Changing a minibinder for a DUF721 protein

The target is a DUF721 domain-containing protein from Comamonadaceae.

Target sequence: MNRRQTPFTLQQAADESPTLAGLMARARDADLRLKAVEDLIPAGMRAGIQAGPAEGSDWCLLVNGSAAAAKLRQLGPMLVTRLRARGWDVATIRIKVRGQPR

Starting binder sequence: MSIIKELKKYYKKLEKLKEIVEEMLEEELKKTGDPKSPKARRYKKIIAFIKRFLSIVARWYDIISEAWLAYLLEALKELIAQVKRFLKEEAR

Co-folded model of the target and the binder:
């Protein structure tokens, strides 16, 4: 009888896999970046913004619609300053527009 | 087969595995009437994890570099292996 058997949890299995753990950590970091800057983003825009991936000193934000993207680009320097103050190595925020077909 | 094509194939496979766990959750709820039973809570956590992972894939697959895409595919394959392991153990 195996008395030391631990019930399976997918979270534990993922934490033990370097590949899965690494990906989930990157996704978590992206979410934390967005949370760190969300108060700088107008409240009406927040629902249309999603955290994208970071590669090197570049971080991507996903946004619905060109008008919101233009506004978000104007905010970019302020967002970068906030992220750097909080300890992230960010030089540039790229805005990727996820749009609906015209 | 391109990495994007493989990713879509395995994405659909994980969706089907999620549906199996969802069916297992429905069976547990019918049997016990208890949405807080140990099995119900475990199945809900698994479903939530898969949903979050699928969301990451769907949002990022077309904006990341090729190296990242290969990494994402490897992670997807690993998650599928872990869910299959869970299903095998649960059937015992």

Every structure and every effect on binding described here is computed, not measured.

1. Q: What do I46F, W60N, A75S and Q82Y do together? The binder's I46, A75 and Q82 touch the target's L10, L23 and A13, respectively. Its W60 lies against target A27, A30, G52 and P53 and hydrogen bonds to the A51 backbone. A: The predicted effect is strongly negative, and the binder cannot be placed reliably. Losing the broad ring at 60 may contribute, but any of the changes could be responsible. The start remains the working design.

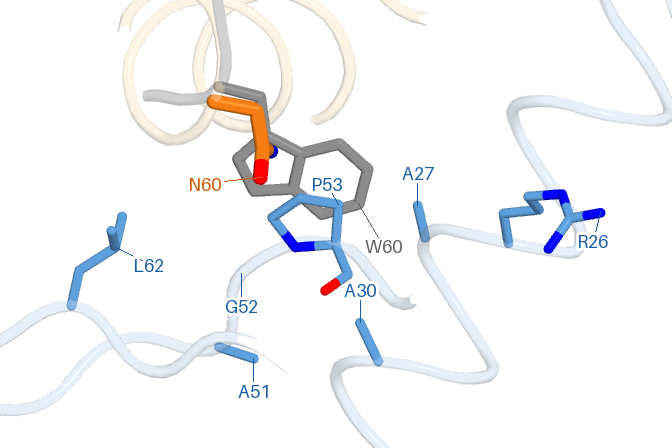
W60N near target A27, A30, G52 and P53, with the old side chain gray, the new one orange and target residues blue. Dashes in these pictures mark polar contacts in a single prediction; only those that persist from model to model count as bonds in the text.

2. Q: How does S65K fare, replacing a binder loop serine that hydrogen bonds to the target's E55? A: It comes out behind in the prediction and is dropped. The lysine touches E55 without forming a salt bridge, and binder W68 loses contact with that glutamate. A nearby opposite charge apparently does not make up for the hydrogen bond.

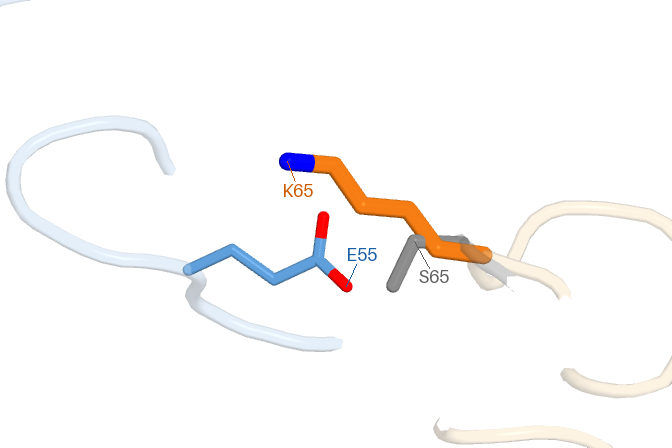
S65K beside target E55.

3. Q: What about F49N? On the binder's second helix, F49 covers target L10, Q11, A14 and M24. A: This is a predicted loss, so F49 stays. Asparagine holds no steady contact with the target, and several contacts along the binder's third helix rearrange. A small polar side chain probably cannot cover this largely nonpolar patch as a ring does.

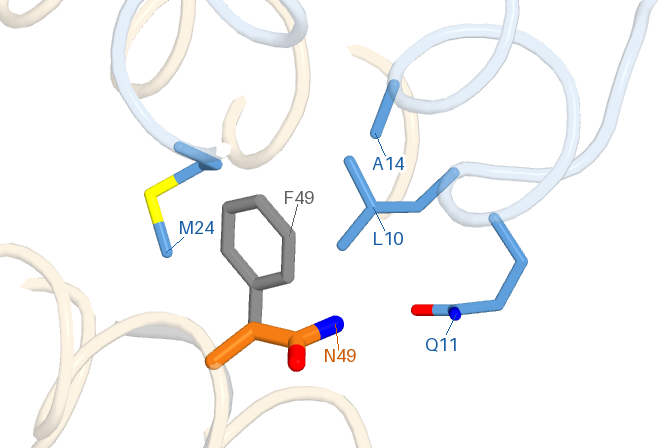
F49N with target L10, Q11, A14 and M24.

4. Q: What happens with Y71S, E78M, L79Q and V83T, all on the third helix? Binder Y71 rests on target T19 and L23 and hydrogen bonds to their backbone. E78 touches target S17 and L20, L79 touches L10 and L20, and V83 touches L10. A: The variant falls far behind in the prediction and is set aside. S71 and T83 only graze the target, M78 has no lasting contact, and Q79 keeps just L20. The combined loss of packing is the likely cause.

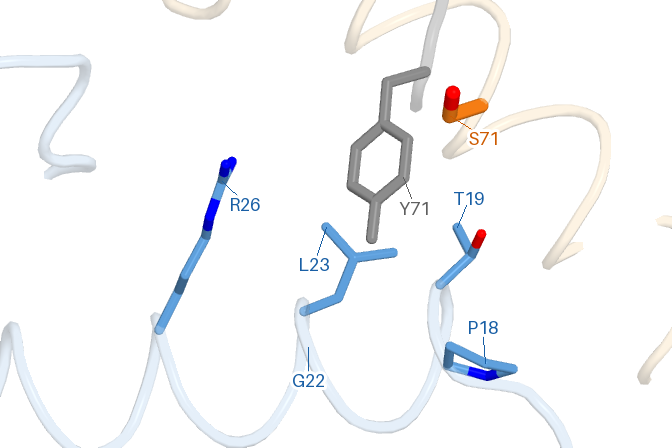
Y71S near target T19, L23 and R26.

5. Q: And Y71N, L72S, E78M and L79V? Binder L72 sits against target L23, while the other three residues cover the target's L10, S17, T19, L20 and L23. A: The result is a large predicted loss, leaving the working design unchanged. N71 keeps only T19, S72 hardly reaches L23, M78 skims S17, and V79 holds L20 but not L10. These side chains seem to leave the target's leucines poorly covered, though no single change can be blamed.

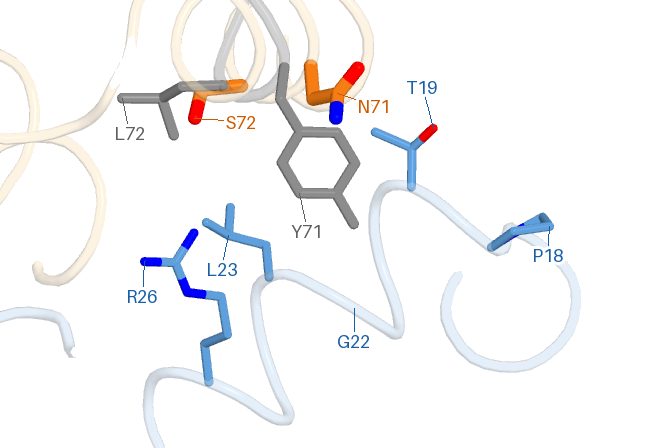
Y71N and L72S near target T19 and L23.

6. Q: How do F49Y, W60F, W68D and A75S combine? Binder F49 covers the patch around target L10 and M24, and W60 spans A27 to P53. In the binder's loop, W68 touches target L23, R26 and E55, and A75 also meets L23. A: The predicted effect is negative, and the variant is not kept. Y49 retains the old contacts, F60 picks up target L23 and R26, and S75 makes only glancing contact. D68 forms a salt bridge with target R26 but sits near the like-charged E55, which loses its hydrogen bond to binder S65. These mixed effects single out no cause.

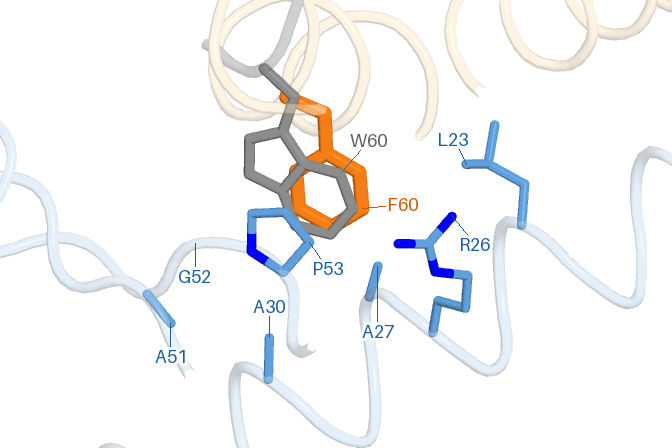
W60F among target L23, R26, A27, G52 and P53.

7. Q: What does I56N do, where the binder's isoleucine lies against target M24 and A27? A: It brings a large predicted loss and is discarded. Asparagine scarcely reaches A27, and binder F49 also loses M24. A new salt bridge between binder R59 and target D31 does not compensate. The likely problem is a polar amide in a spot suited to hydrocarbon.

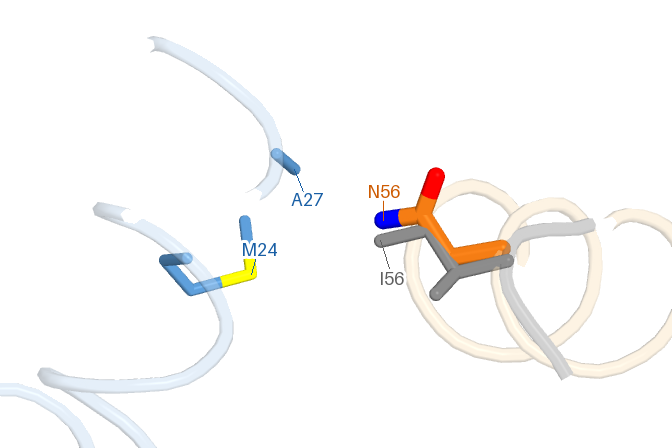
I56N beside target M24 and A27.

8. Q: What follows from F53W, enlarging a binder ring that sits on target L20 and L23? A: The prediction puts it far behind, so F53 remains. Tryptophan keeps both leucines and adds M24, but binder I56 loses M24 and binder L79 loses L20. The bigger ring may crowd its neighbors away from the target.

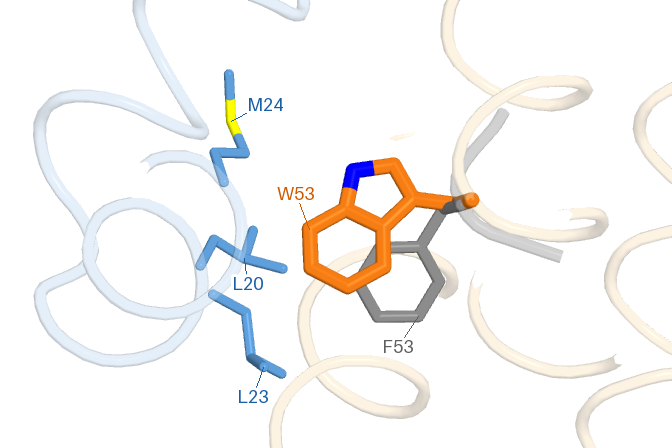
F53W with target L20, L23 and M24.

9. Q: What about S55N, W60F, D62A and W68D? Binder S55 and D62 have no steady target contact. W60 touches target A27, A30, G52, P53 and the A51 backbone, and W68 touches L23, R26 and E55. A: This is a predicted gain, and all four changes enter the working design. N55 brushes target Q50, F60 lies on L23, R26, A27 and P53, and D68 pairs with R26, though still close to E55. Binder A62 meets target L62 and makes a backbone hydrogen bond to K96. Binder R59 pairs with target D31, and the binder's Y61 backbone bonds to R102. Alanine may suit the target's leucine better than aspartate does. Since W60F and W68D also appear in variant 6, the difference lies in the accompanying changes, none of which is tested alone.

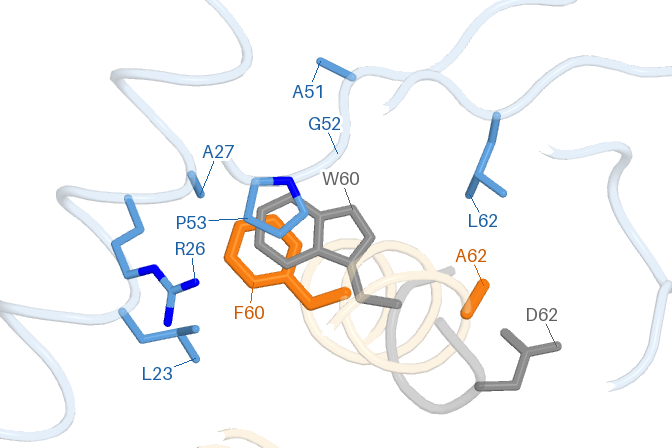
W60F and D62A with target L23, R26, A27, P53 and L62.

10. Q: How does R52Y fare, given that binder R52 leans on target M24? A: The predicted effect is negative, and arginine stays. Tyrosine also touches M24, while farther along the helix binder Y61 loses target R102 and binder A62 loses target L62. The local contact does not explain the result, though a small shift of the helix might.

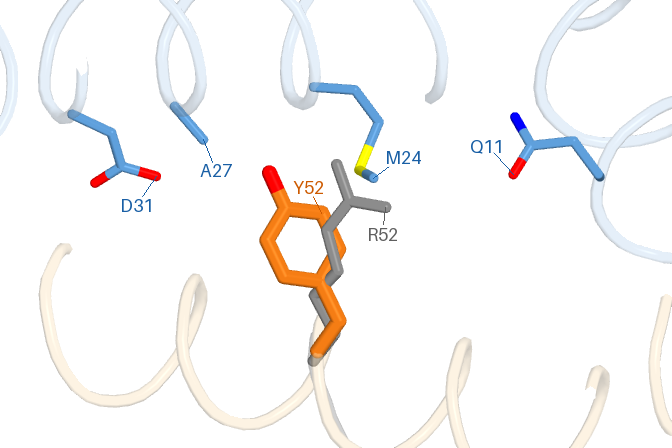
R52Y near target Q11, M24, A27 and D31.

11. Q: What does I64E do? This binder loop residue touches target P53 and hydrogen bonds through its backbone to R102. A: It comes out ahead in the prediction and joins the working design. Glutamate gives up P53, keeps the backbone bond and forms a salt bridge with target R26. Binder Y71 gains a hydrogen bond to R26, and Y61 gains another to R102, although binder A62 loses its bond to K96. An acid plausibly suits a position flanked by two target arginines.

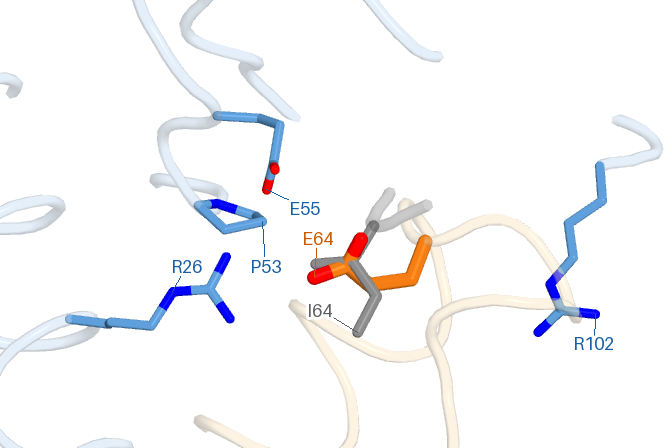
I64E with target R26, P53, E55 and R102.

12. Q: What happens with F60Y, S65K, L69F and E74Y? Binder F60 now contacts target L23, R26, A27, G52 and P53. S65 and L69 only graze target R102, and E74 grazes T19. A: The predicted loss is large, and none is kept. Y60 hydrogen bonds to the target's A27 backbone but packs against only L23 and P53. K65 forms a salt bridge with target E55, Y74 touches T19, and F69 holds no contact. Reduced packing at 60, along with binder Y61's lost hydrogen bonds to R102, may outweigh the additions.

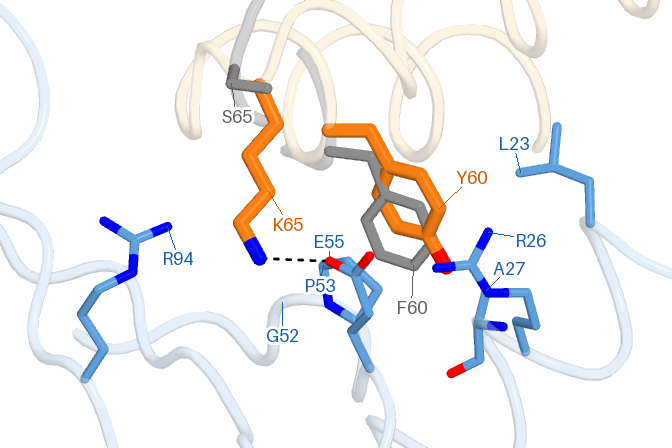
F60Y and S65K with target L23, A27, P53 and E55.

13. Q: How about I56E, R59Q, F60Y and E89D? Binder I56 covers target L23, M24 and A27, next to F60's patch. R59 pairs with target D31, touches Q50 and bonds to the A51 backbone, while E89 hardly reaches F8. A: The variant lands far behind in the prediction, with no dependable binding arrangement, and is dropped. A charge at 56 would fit the nonpolar surface poorly, and glutamine cannot form R59's salt bridge, but these explanations are untested separately.

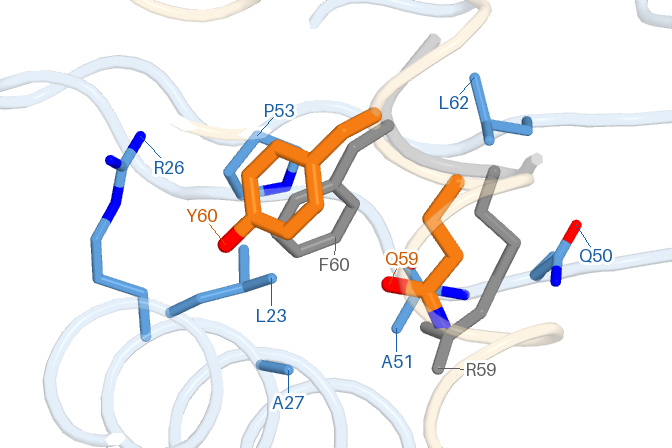
F60Y and R59Q near target L23, A27, Q50 and A51.

14. Q: What do R59L, A75D, L79A and E89D do? Binder R59 engages target D31, Q50 and A51, and L79 rests on L10 and L20. A75 lightly touches target T19, L20 and L23, as E89 does F8. A: The predicted effect is sharply negative, so the working design stands. The binder's placement is too uncertain to read contacts. Removing a salt bridge, shrinking a leucine and putting an acid beside the target's leucines could each contribute.

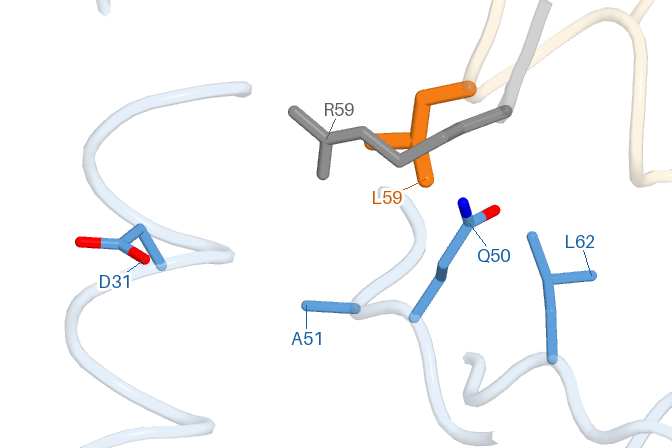
R59L near target D31, Q50 and A51.

15. Q: And I4M, R59Y, F60H and L79V? On the binder's first helix, I4 just brushes target R102. R59 pairs with target D31, F60 bridges L23 and P53, and L79 covers L10 and L20. A: This is a heavy predicted loss, and it is not carried forward. No reliable complex emerges. Tyrosine lacks arginine's charge and histidine is more polar than phenylalanine, which may weaken two neighboring anchors at once.

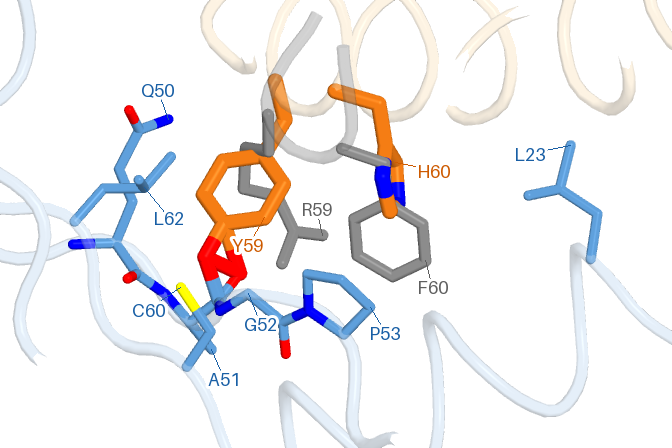
R59Y and F60H near target L23, Q50, A51 and P53.

16. Q: What comes of N55Q, I56W, Y61D and E78M? Binder N55 skims target Q50, I56 covers L23, M24 and A27, Y61 packs against and hydrogen bonds to R102, and E78 touches S17 and L20. A: The prediction places this variant far behind, without a trustworthy fit, and it is discarded. Tryptophan may be too bulky at 56, and aspartate removes the ring that meets R102, but their effects cannot be separated.

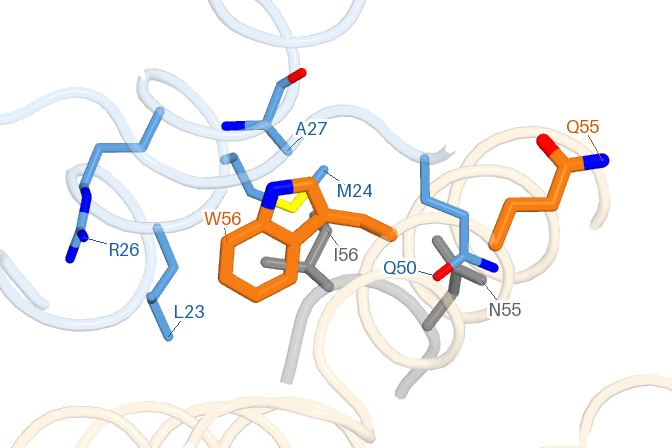
I56W and N55Q near target L23, M24, A27 and Q50.

17. Q: How do I50V, E64Y, A75F and E89R fare? Binder E64 pairs with target R26 and bonds through its backbone to R102. The rest make faint contacts: I50 with target L10, A75 with T19, L20 and L23, and E89 with F8. A: They give a large predicted loss and are left out. The binder shifts on the target, with Y64 on L23, F75 on A13 and L20, and no steady contact from V50 or R89. The salt bridge from 64 is gone, and the extra bulk at 75 may help displace the helix.

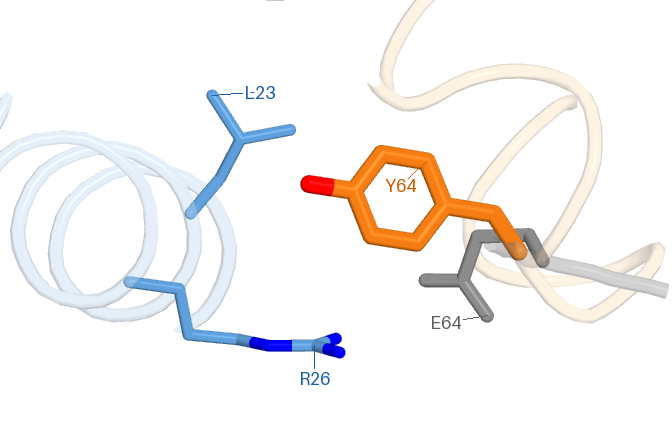
E64Y with target L23 and R26, with the old binder laid onto the new pose.

The best design overall is variant 11, which carries S55N, W60F, D62A, I64E and W68D. It comes out far ahead of the start in the prediction, with a confidently modelled interface.

Final binder sequence: MSIIKELKKYYKKLEKLKEIVEEMLEEELKKTGDPKSPKARRYKKIIAFIKRFLNIVARFYAIESEADLAYLLEALKELIAQVKRFLKEEAR

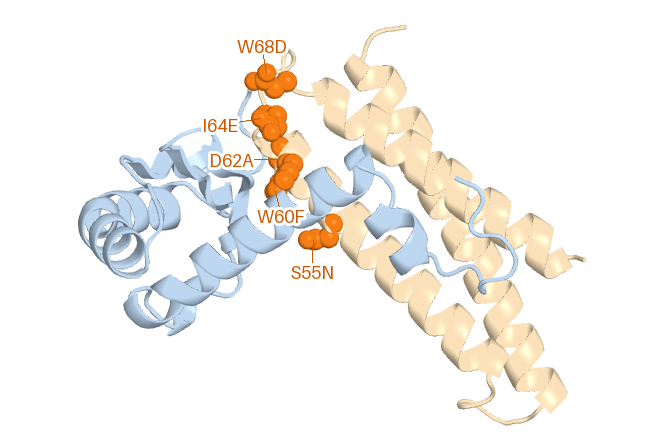
The final complex, with the target pale blue, the binder pale orange and side chains that differ from the start as orange spheres.

What does this target want from a binder? The predictions favor a closely fitted nonpolar core over the target's L10, L20, L23, M24 and A27. The clearest evidence comes from single changes, which favor an aromatic ring at binder position 49, phenylalanine over tryptophan at 53, and isoleucine over asparagine at 56. Binder F60 and I63 extend that surface toward the target's P53 and L62, while Y71, L72, L79 and V83 cover target leucines from the third helix. Support for these comes from modelled contacts and combined changes, so it is less direct.

Around the core, the predictions favor well-placed polar partners, most clearly glutamate at binder 64 facing target R26. The best design also has binder R59 paired with target D31, Y61 against R102, and R52 hydrogen bonded to Q11. The predictions disfavor small polar residues in the core, extra bulk at 53, tyrosine at 52 and lysine at 65, even though the last sits beside a target glutamate.